# Substitutions in a minibinder against an Actinomycetes glyoxalase

The target was a glyoxalase from Actinomycetes.

Target sequence: MSLHFEVVITCFLRDDTPDTVLNAVRWHLGLIADRPAGLDADEHMCPMLLPDPDSRLPGGDVASLRRQSRDRAAGAEFGWGLLSRNYWLDDEMGELATILDLLAPHVEEPGYGGFFREEFDGKPTVLTFRNGTRGATN

Starting binder sequence: DEEDEEYEEDYEDEDGGIYIRRLTFKNKEGISGMFHFFIEDGEVNAVSIFVDDYLFKLDKEEIEELNKNPSKENLRKVAKELYKELVELLKQ

Backbone model:
Amino acid sequence: MSLHFEVVITCFLRDDTPDTVLNAVRWHLGLIADRPAGLDADEHMCPMLLPDPDSRLPGGDVASLRRQSRDRAAGAEFGWGLLSRNYWLDDEMGELATILDLLAPHVEEPGYGGFFREEFDGKPTVLTFRNGTRGATN
Amino acid sequence: DEEDEEYEEDYEDEDGGIYIRRLTFKNKEGISGMFHFFIEDGEVNAVSIFVDDYLFKLDKEEIEELNKNPSKENLRKVAKELYKELVELLKQ
Repeated sequence: MSLHFEVVITCFLRDDTPDTVLNAVRWHLGLIADRPAGLDADEHMCPMLLPDPDSRLPGGDVASLRRQSRDRAAGAEFGWGLLSRNYWLDDEMGELATILDLLAPHVEEPGYGGFFREEFDGKPTVLTFRNGTRGATN
Repeated sequence: DEEDEEYEEDYEDEDGGIYIRRLTFKNKEGISGMFHFFIEDGEVNAVSIFVDDYLFKLDKEEIEELNKNPSKENLRKVAKELYKELVELLKQ
């Protein structure tokens, strides 16, 4: 029986994030079908954030990237709200660093960026973004 | 709300220090809300909130207010109130 992980990535990307990065994220999420021009095919071989229709996570997988107001009072500042939740095989966990490296230079605020945990283990590894880089804390 | 659903899942390090608490809400219209509380050393460090695929985060002042009473009961109460507020905000 294959080992699976719940992988959650969440952050605001800055409003001025380059279209090349946004399209790479959209492609990974399955929001656009065609690989963006200039995206390195050896590093980004396939979309890694696609919702899995066979996911066993309660509530299923999620893929969302929306330009939205970051301020609940309306309208002051915009950013790109990113949420992905994925049910990955252990073999797929090697791709996490590639995804986080794509995002980290463009994350609006340092701090909590999600988590991953082994299915049925209950112990999360917290993902963080700081100073344009990523980290993990267990 | 008679048909509203809510439930709680905690992902917790046995040795303490770090855990994720997730609260999920769904109203009678089917609008889901999901709250992630990142808790470090007994204090809320961050709150990420997803309502109808929109992302919201609490600011520093809001986090400081939560940490005046970070009990499970108070966090649930605040999350439920905020979920209802955010659902109404999105209807505008």

All structures and binding changes described here were predicted by computation, and none was observed experimentally.

## Y11E/I20A

Y11E/I20A was predicted to be deleterious, and the starting design remained the parent sequence. On the binder's first strand, Y11 had rested against target F115, R117 and P124, whereas glutamate offered only a salt bridge to R117. On the second strand, alanine kept the contact of I20 with target F115 but lost Y112 and P124. The new charge pair apparently did not repay the lost nonpolar packing.

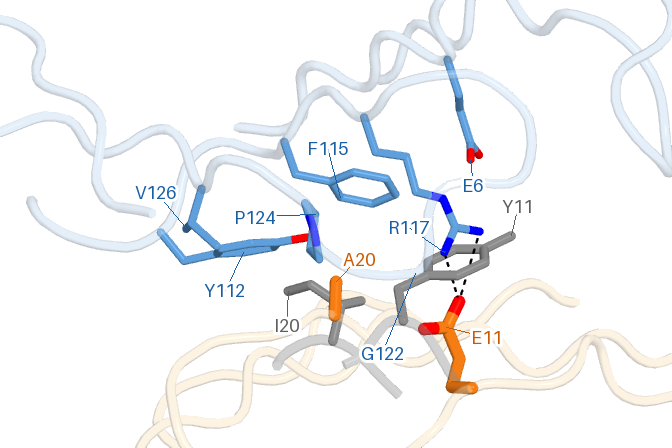
Y11E and I20A, with old side chains in gray, new ones in orange, and target residues including Y112, F115, R117 and P124 in blue. The close-ups each come from a single predicted structure, whose polar contacts are dashed; a bond that most other predictions lack is treated as absent in the text.

## E9Q

E9Q came out ahead in the prediction and became the parent sequence. Glutamate on the first strand had only grazed target P58, while glutamine packed against it, plausibly because a neutral amide is easier to bury beside proline. Elsewhere, binder M34 gained contact with target L83, although binder R22 lost its salt bridge to target E6.

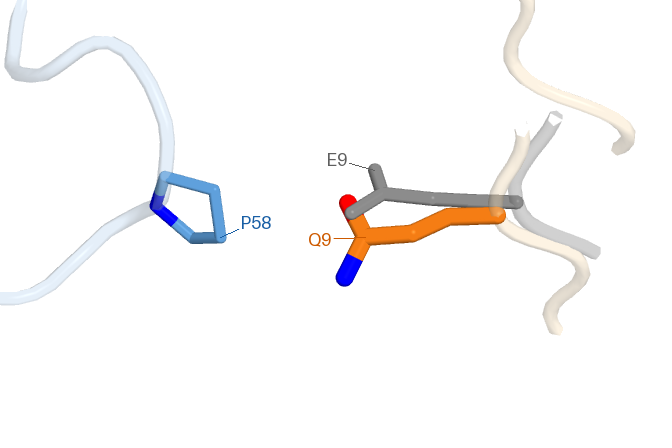
E9Q beside target P58.

## F38Y/K57F

Predicted affinity increased with F38Y/K57F, and both substitutions were carried forward. On the third strand, Y38 kept the packing against target Y112 and V126. On the fifth, F57 traded the lysine's hydrogen bond to the target Y112 backbone for contact with T10, C11 and F12. Binder Y11 also gained a hydrogen bond to target R117, and the R22 salt bridge returned. Either the added hydroxyl or the new aromatic packing could have been responsible.

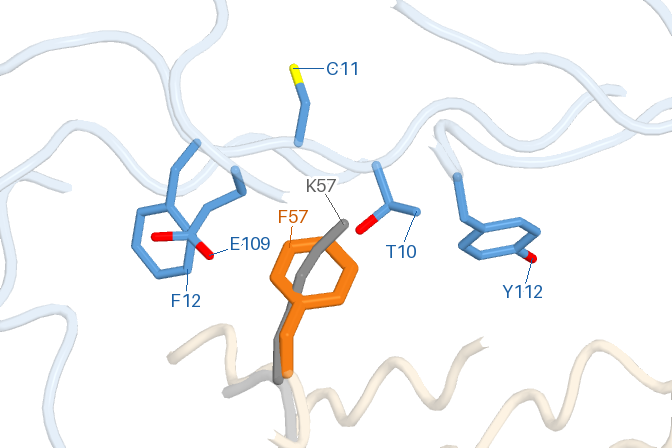
K57F with target T10, C11, F12 and Y112.

## A46M/F57H

The A46M/F57H mutant ranked far lower than the parent sequence. Methionine on the fourth strand touched target Y112, as alanine had, while the smaller, more polar H57 retained target F12 but lost T10 and C11. Crowding at position 46 or a poor fit of histidine might explain the drop, but the two were not separated.

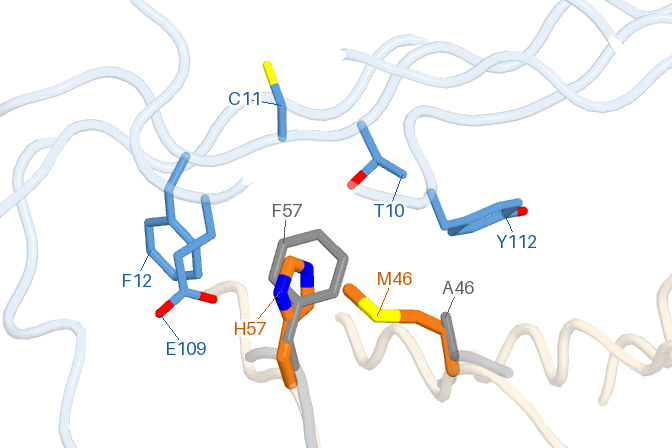
A46M and F57H near target T10, C11, F12 and Y112.

## Y54H/L58Y

Y54H/L58Y came out behind in the prediction. Histidine on the fifth strand preserved the packing against target R66 and Q68. In the following loop, L58 had lightly touched target R72, and tyrosine found no lasting partner. Hydrogen bonds from binder Y11 and E12 to the target also disappeared, suggesting an indirect effect on how the binder sat.

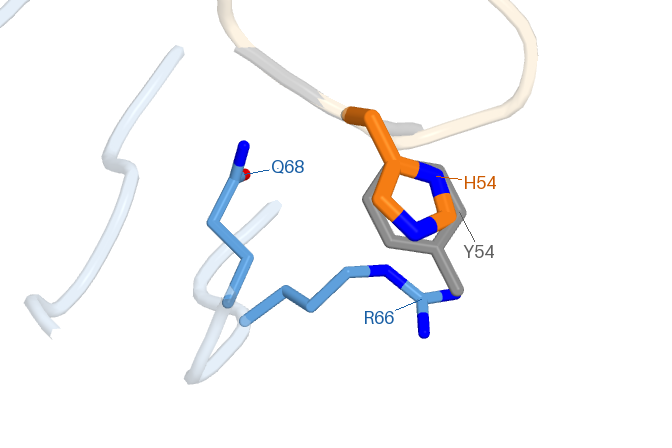
Y54H with target R66 and Q68.

## L55I/F57S

L55I/F57S was predicted to be strongly deleterious. In the parent sequence, L55 on the fifth strand lay against target C11, F12 and G81 and made a backbone hydrogen bond to Q68, with F57 covering adjoining surface. The mutant could not be placed reliably on the target. Branching nearer the backbone at position 55, loss of the ring at 57, or both may have disrupted this patch.

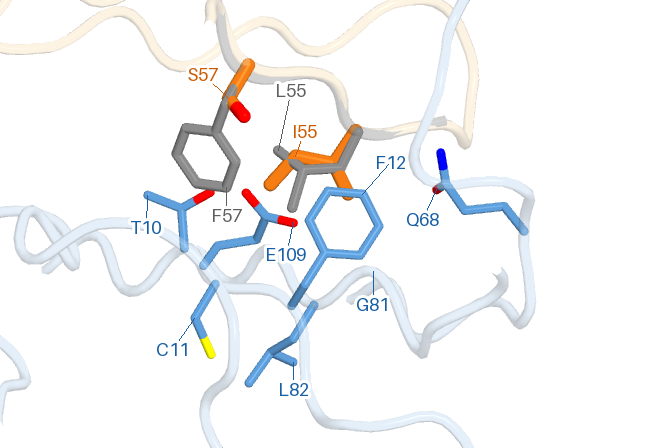
L55I and F57S laid onto the pose of the parent sequence, near target C11, F12, Q68 and G81.

## L55H

Predicted affinity decreased sharply with L55H alone. No dependable bound arrangement emerged, so the histidine's contacts were unknown. This mutant isolated position 55 as sensitive, probably because the site formed by target C11, F12 and G81 suited a nonpolar side chain better than a polar ring.

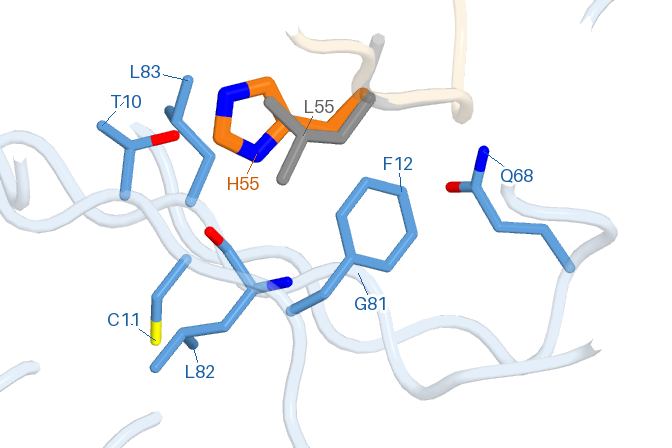
L55H superimposed on the pose of the parent sequence, with target C11, F12, Q68 and G81.

## D53L/L86G

D53L/L86G fell far behind the parent sequence in the prediction. Binder loop residue D53 had formed a salt bridge and a backbone hydrogen bond with target R66, and leucine engaged target S64 instead. Glycine removed the packing of L86 against target R72 and may also have destabilized the binder's second helix. Either change could have accounted for the loss.

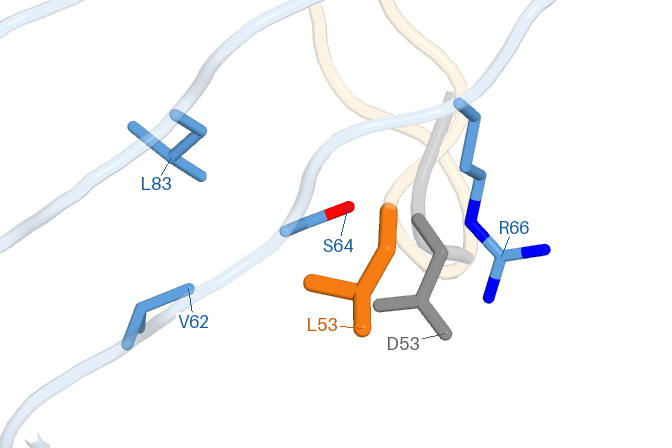
D53L among target V62, S64, R66 and L83.

## I18L/Y38F

The I18L/Y38F mutant ranked lower. On the second strand, residue 18 shifted from target N138 to V126 and T137, while F38 kept target Y112 and V126 and added G114. These local contacts did not explain the decline, although the hydrogen bond between binder Y11 and target R117, which had appeared with F38Y/K57F, was lost.

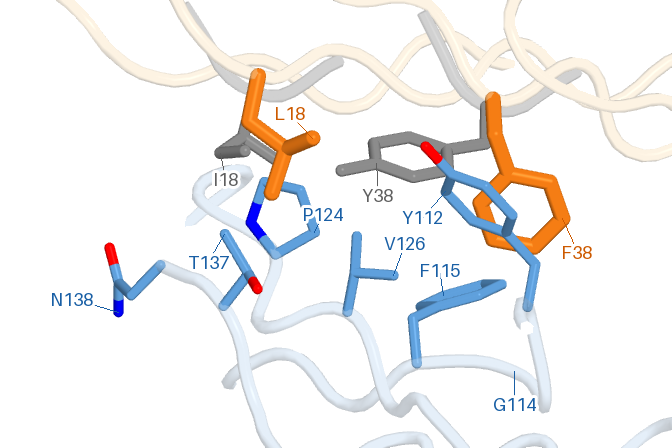
I18L and Y38F with target Y112, G114, V126, T137 and N138.

## I18E/F57K

A large decrease in predicted affinity followed I18E/F57K. Glutamate replaced packing against target N138 with a hydrogen bond to T137, and lysine kept only target F12 of the phenylalanine's partners. The backbone hydrogen bond between binder E12 and target G122 was also lost. A charge at position 18 may have been costly, though this pair alone could not show that.

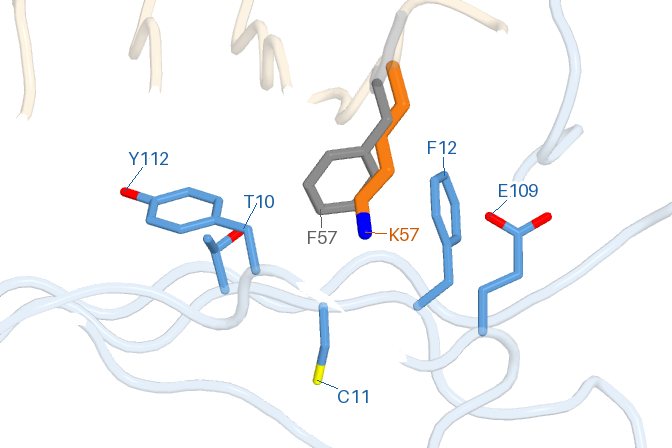
F57K near target T10, C11, F12 and Y112.

## I31V

I31V was predicted to be neutral and was not retained. Neither side chain at this third-strand position made persistent contact with the target, consistent with the small effect of trimming it.

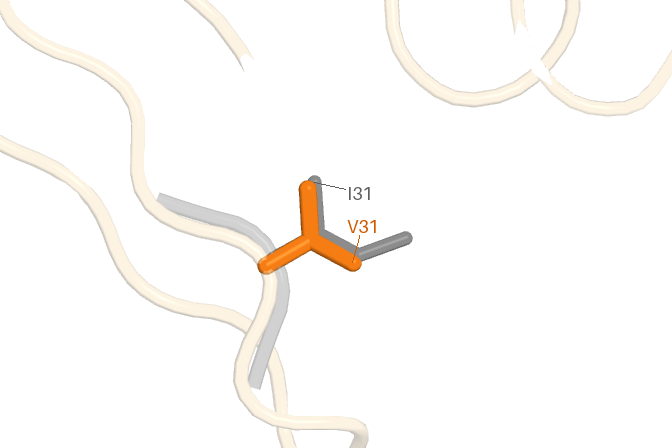
I31V, with no target residue close enough to be drawn.

## L58A

L58A left predicted affinity about the same, and the parent sequence was kept. Alanine, like leucine, only brushed target R72, so the larger side chain seemed dispensable. Binder Y54 gained a hydrogen bond to target R66 as binder Y11 lost its own to target R117.

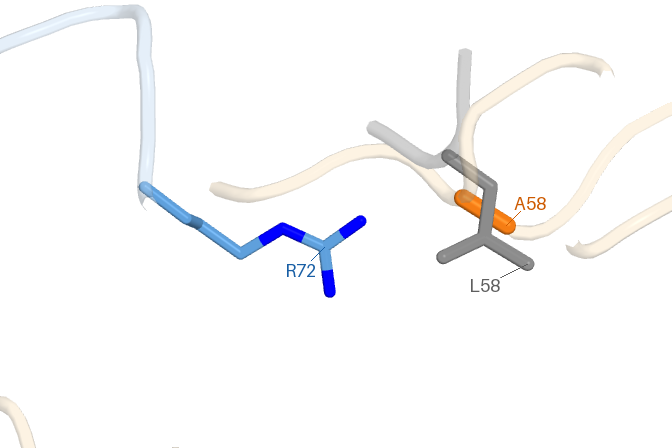
L58A beside target R72.

## E62Y

E62Y was predicted to be deleterious. Glutamate in the binder's first helix had formed a salt bridge with target R72, whereas tyrosine made no stable contact. Binder Y11 also lost its interactions with target F115 and R117. The result suggested that a negative charge opposite R72 helped to seat the binder.

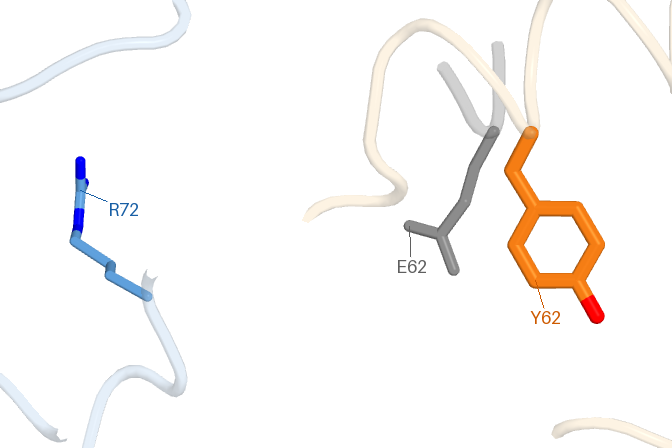
E62Y and target R72.

## Y54H/F57K

Y54H/F57K ranked about level with the parent sequence and was not adopted. H54 again lay against target R66 and Q68, while K57 scarcely reached target F12. Binder S48 picked up contacts with target T10 and Y112, perhaps in compensation. The F57 ring thus appeared replaceable, which pointed tentatively to I18E in the earlier I18E/F57K loss. Similar reasoning implicated L58Y in Y54H/L58Y.

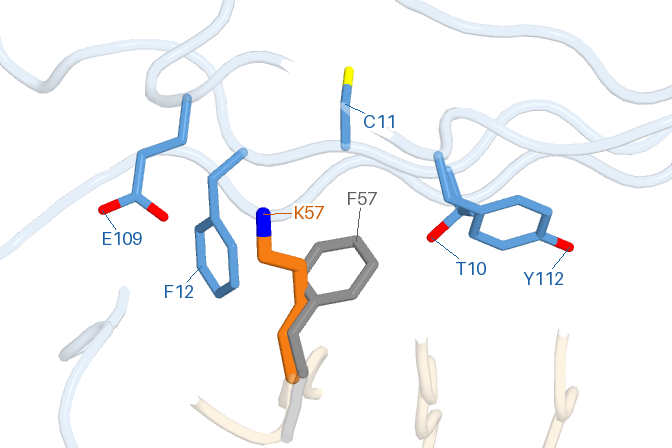
F57K with target T10, C11, F12, E109 and Y112.

## D13K/L86I

The prediction for D13K/L86I was neutral, leaving the parent sequence in place. Binder loop residue D13 had made only glancing contact with target K123, P124 and N138, and lysine made none that lasted. Isoleucine preserved the packing of position 86 against target R72. The binder lost the E12 backbone hydrogen bond and the D53 salt bridge without evident cost, so neither seemed essential.

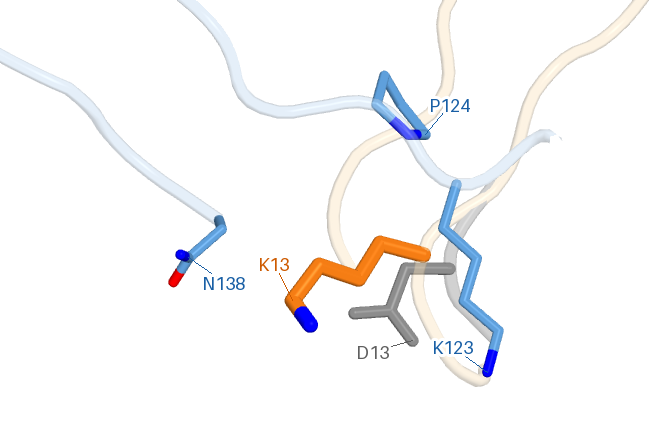
D13K near target K123, P124 and N138.

## Y11K/L55F

Y11K/L55F came out far behind in the prediction. Lysine gave up all the contacts of Y11 with target F115, R117, G122 and P124, possibly through repulsion by R117. F55 kept the leucine's interactions and added target T10. The contacts therefore implicated Y11K, although strain from the larger residue at 55 could not be excluded.

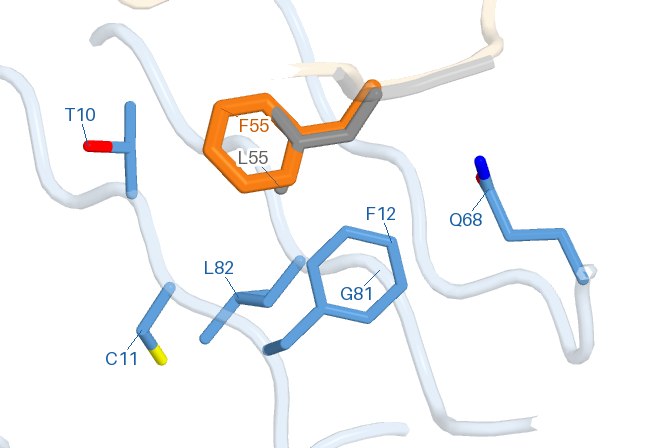
L55F among target T10, C11, F12, Q68 and G81.

## H36E/F57K

Predicted affinity was essentially unchanged by H36E/F57K, which was not carried forward. On the third strand, glutamate maintained the histidine's contact with target F115 and added a hydrogen bond to Y112. K57 lay along target C11 and F12, again suggesting that lysine could stand in for phenylalanine in some backgrounds.

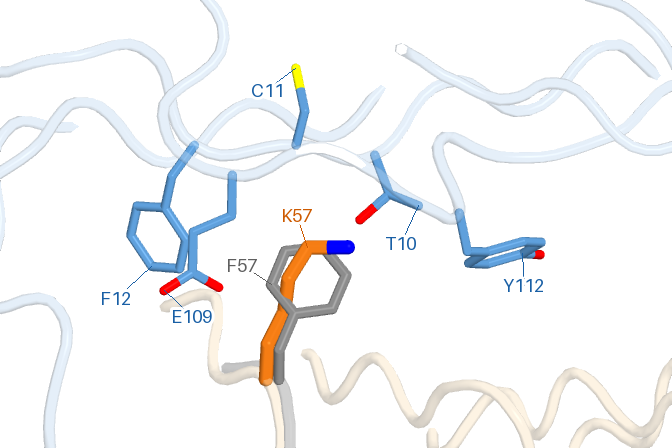
F57K alongside target T10, C11, F12 and Y112.

## Y7D/E12G

Y7D/E12G was predicted to be beneficial and became the parent sequence. Position 7 on the first strand had no lasting target contact before or after, and G12 kept the backbone hydrogen bond to target G122. Binder Y54 gained a hydrogen bond to target R66, while binder Y11 lost contact with target F115. Glycine may have eased the loop conformation, but the contacts gave no clear explanation.

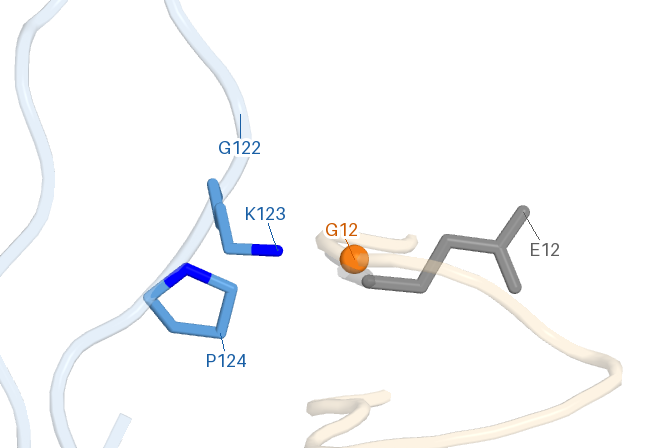
E12G with target G122, K123 and P124.

## Y7D/E9Q/E12G/F38Y/K57F

The best design combined these five substitutions. It ranked far higher than the starting design, and its interface was predicted with confidence.

Final binder sequence: DEEDEEDEQDYGDEDGGIYIRRLTFKNKEGISGMFHFYIEDGEVNAVSIFVDDYLFFLDKEEIEELNKNPSKENLRKVAKELYKELVELLKQ

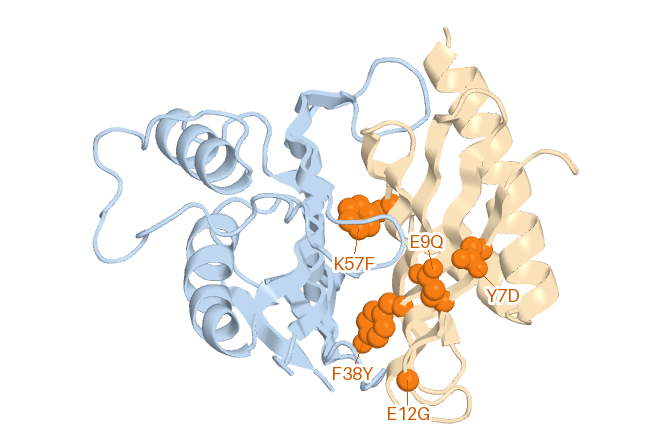
The final complex, with the target in pale blue, the binder in pale orange and side chains that differ from the start as orange spheres.

The predictions favored a binder that laid nonpolar and aromatic strand residues across the target. The clearest preference was for leucine at binder position 55, against target C11, F12 and G81. Single substitutions also supported glutamine at 9 beside target P58 and glutamate at 62 opposite target R72.

Evidence from paired substitutions was less direct. It favored tyrosine at binder position 11 against target R117 and P124, isoleucine at 18 and 20 near target N138 and F115 respectively, a small residue at 46 beside target Y112, aspartate at 53 near target R66, and leucine or isoleucine at 86 against target R72. Binder Y38 and F57 were favored together, although lysine at 57 was tolerated in two mutants.

The predictions argued against histidine at binder position 55 and tyrosine at 62 and, with less certainty, against charges at 11 or 18, added bulk at 46 or 58, histidine or serine at 57, and glycine at 86.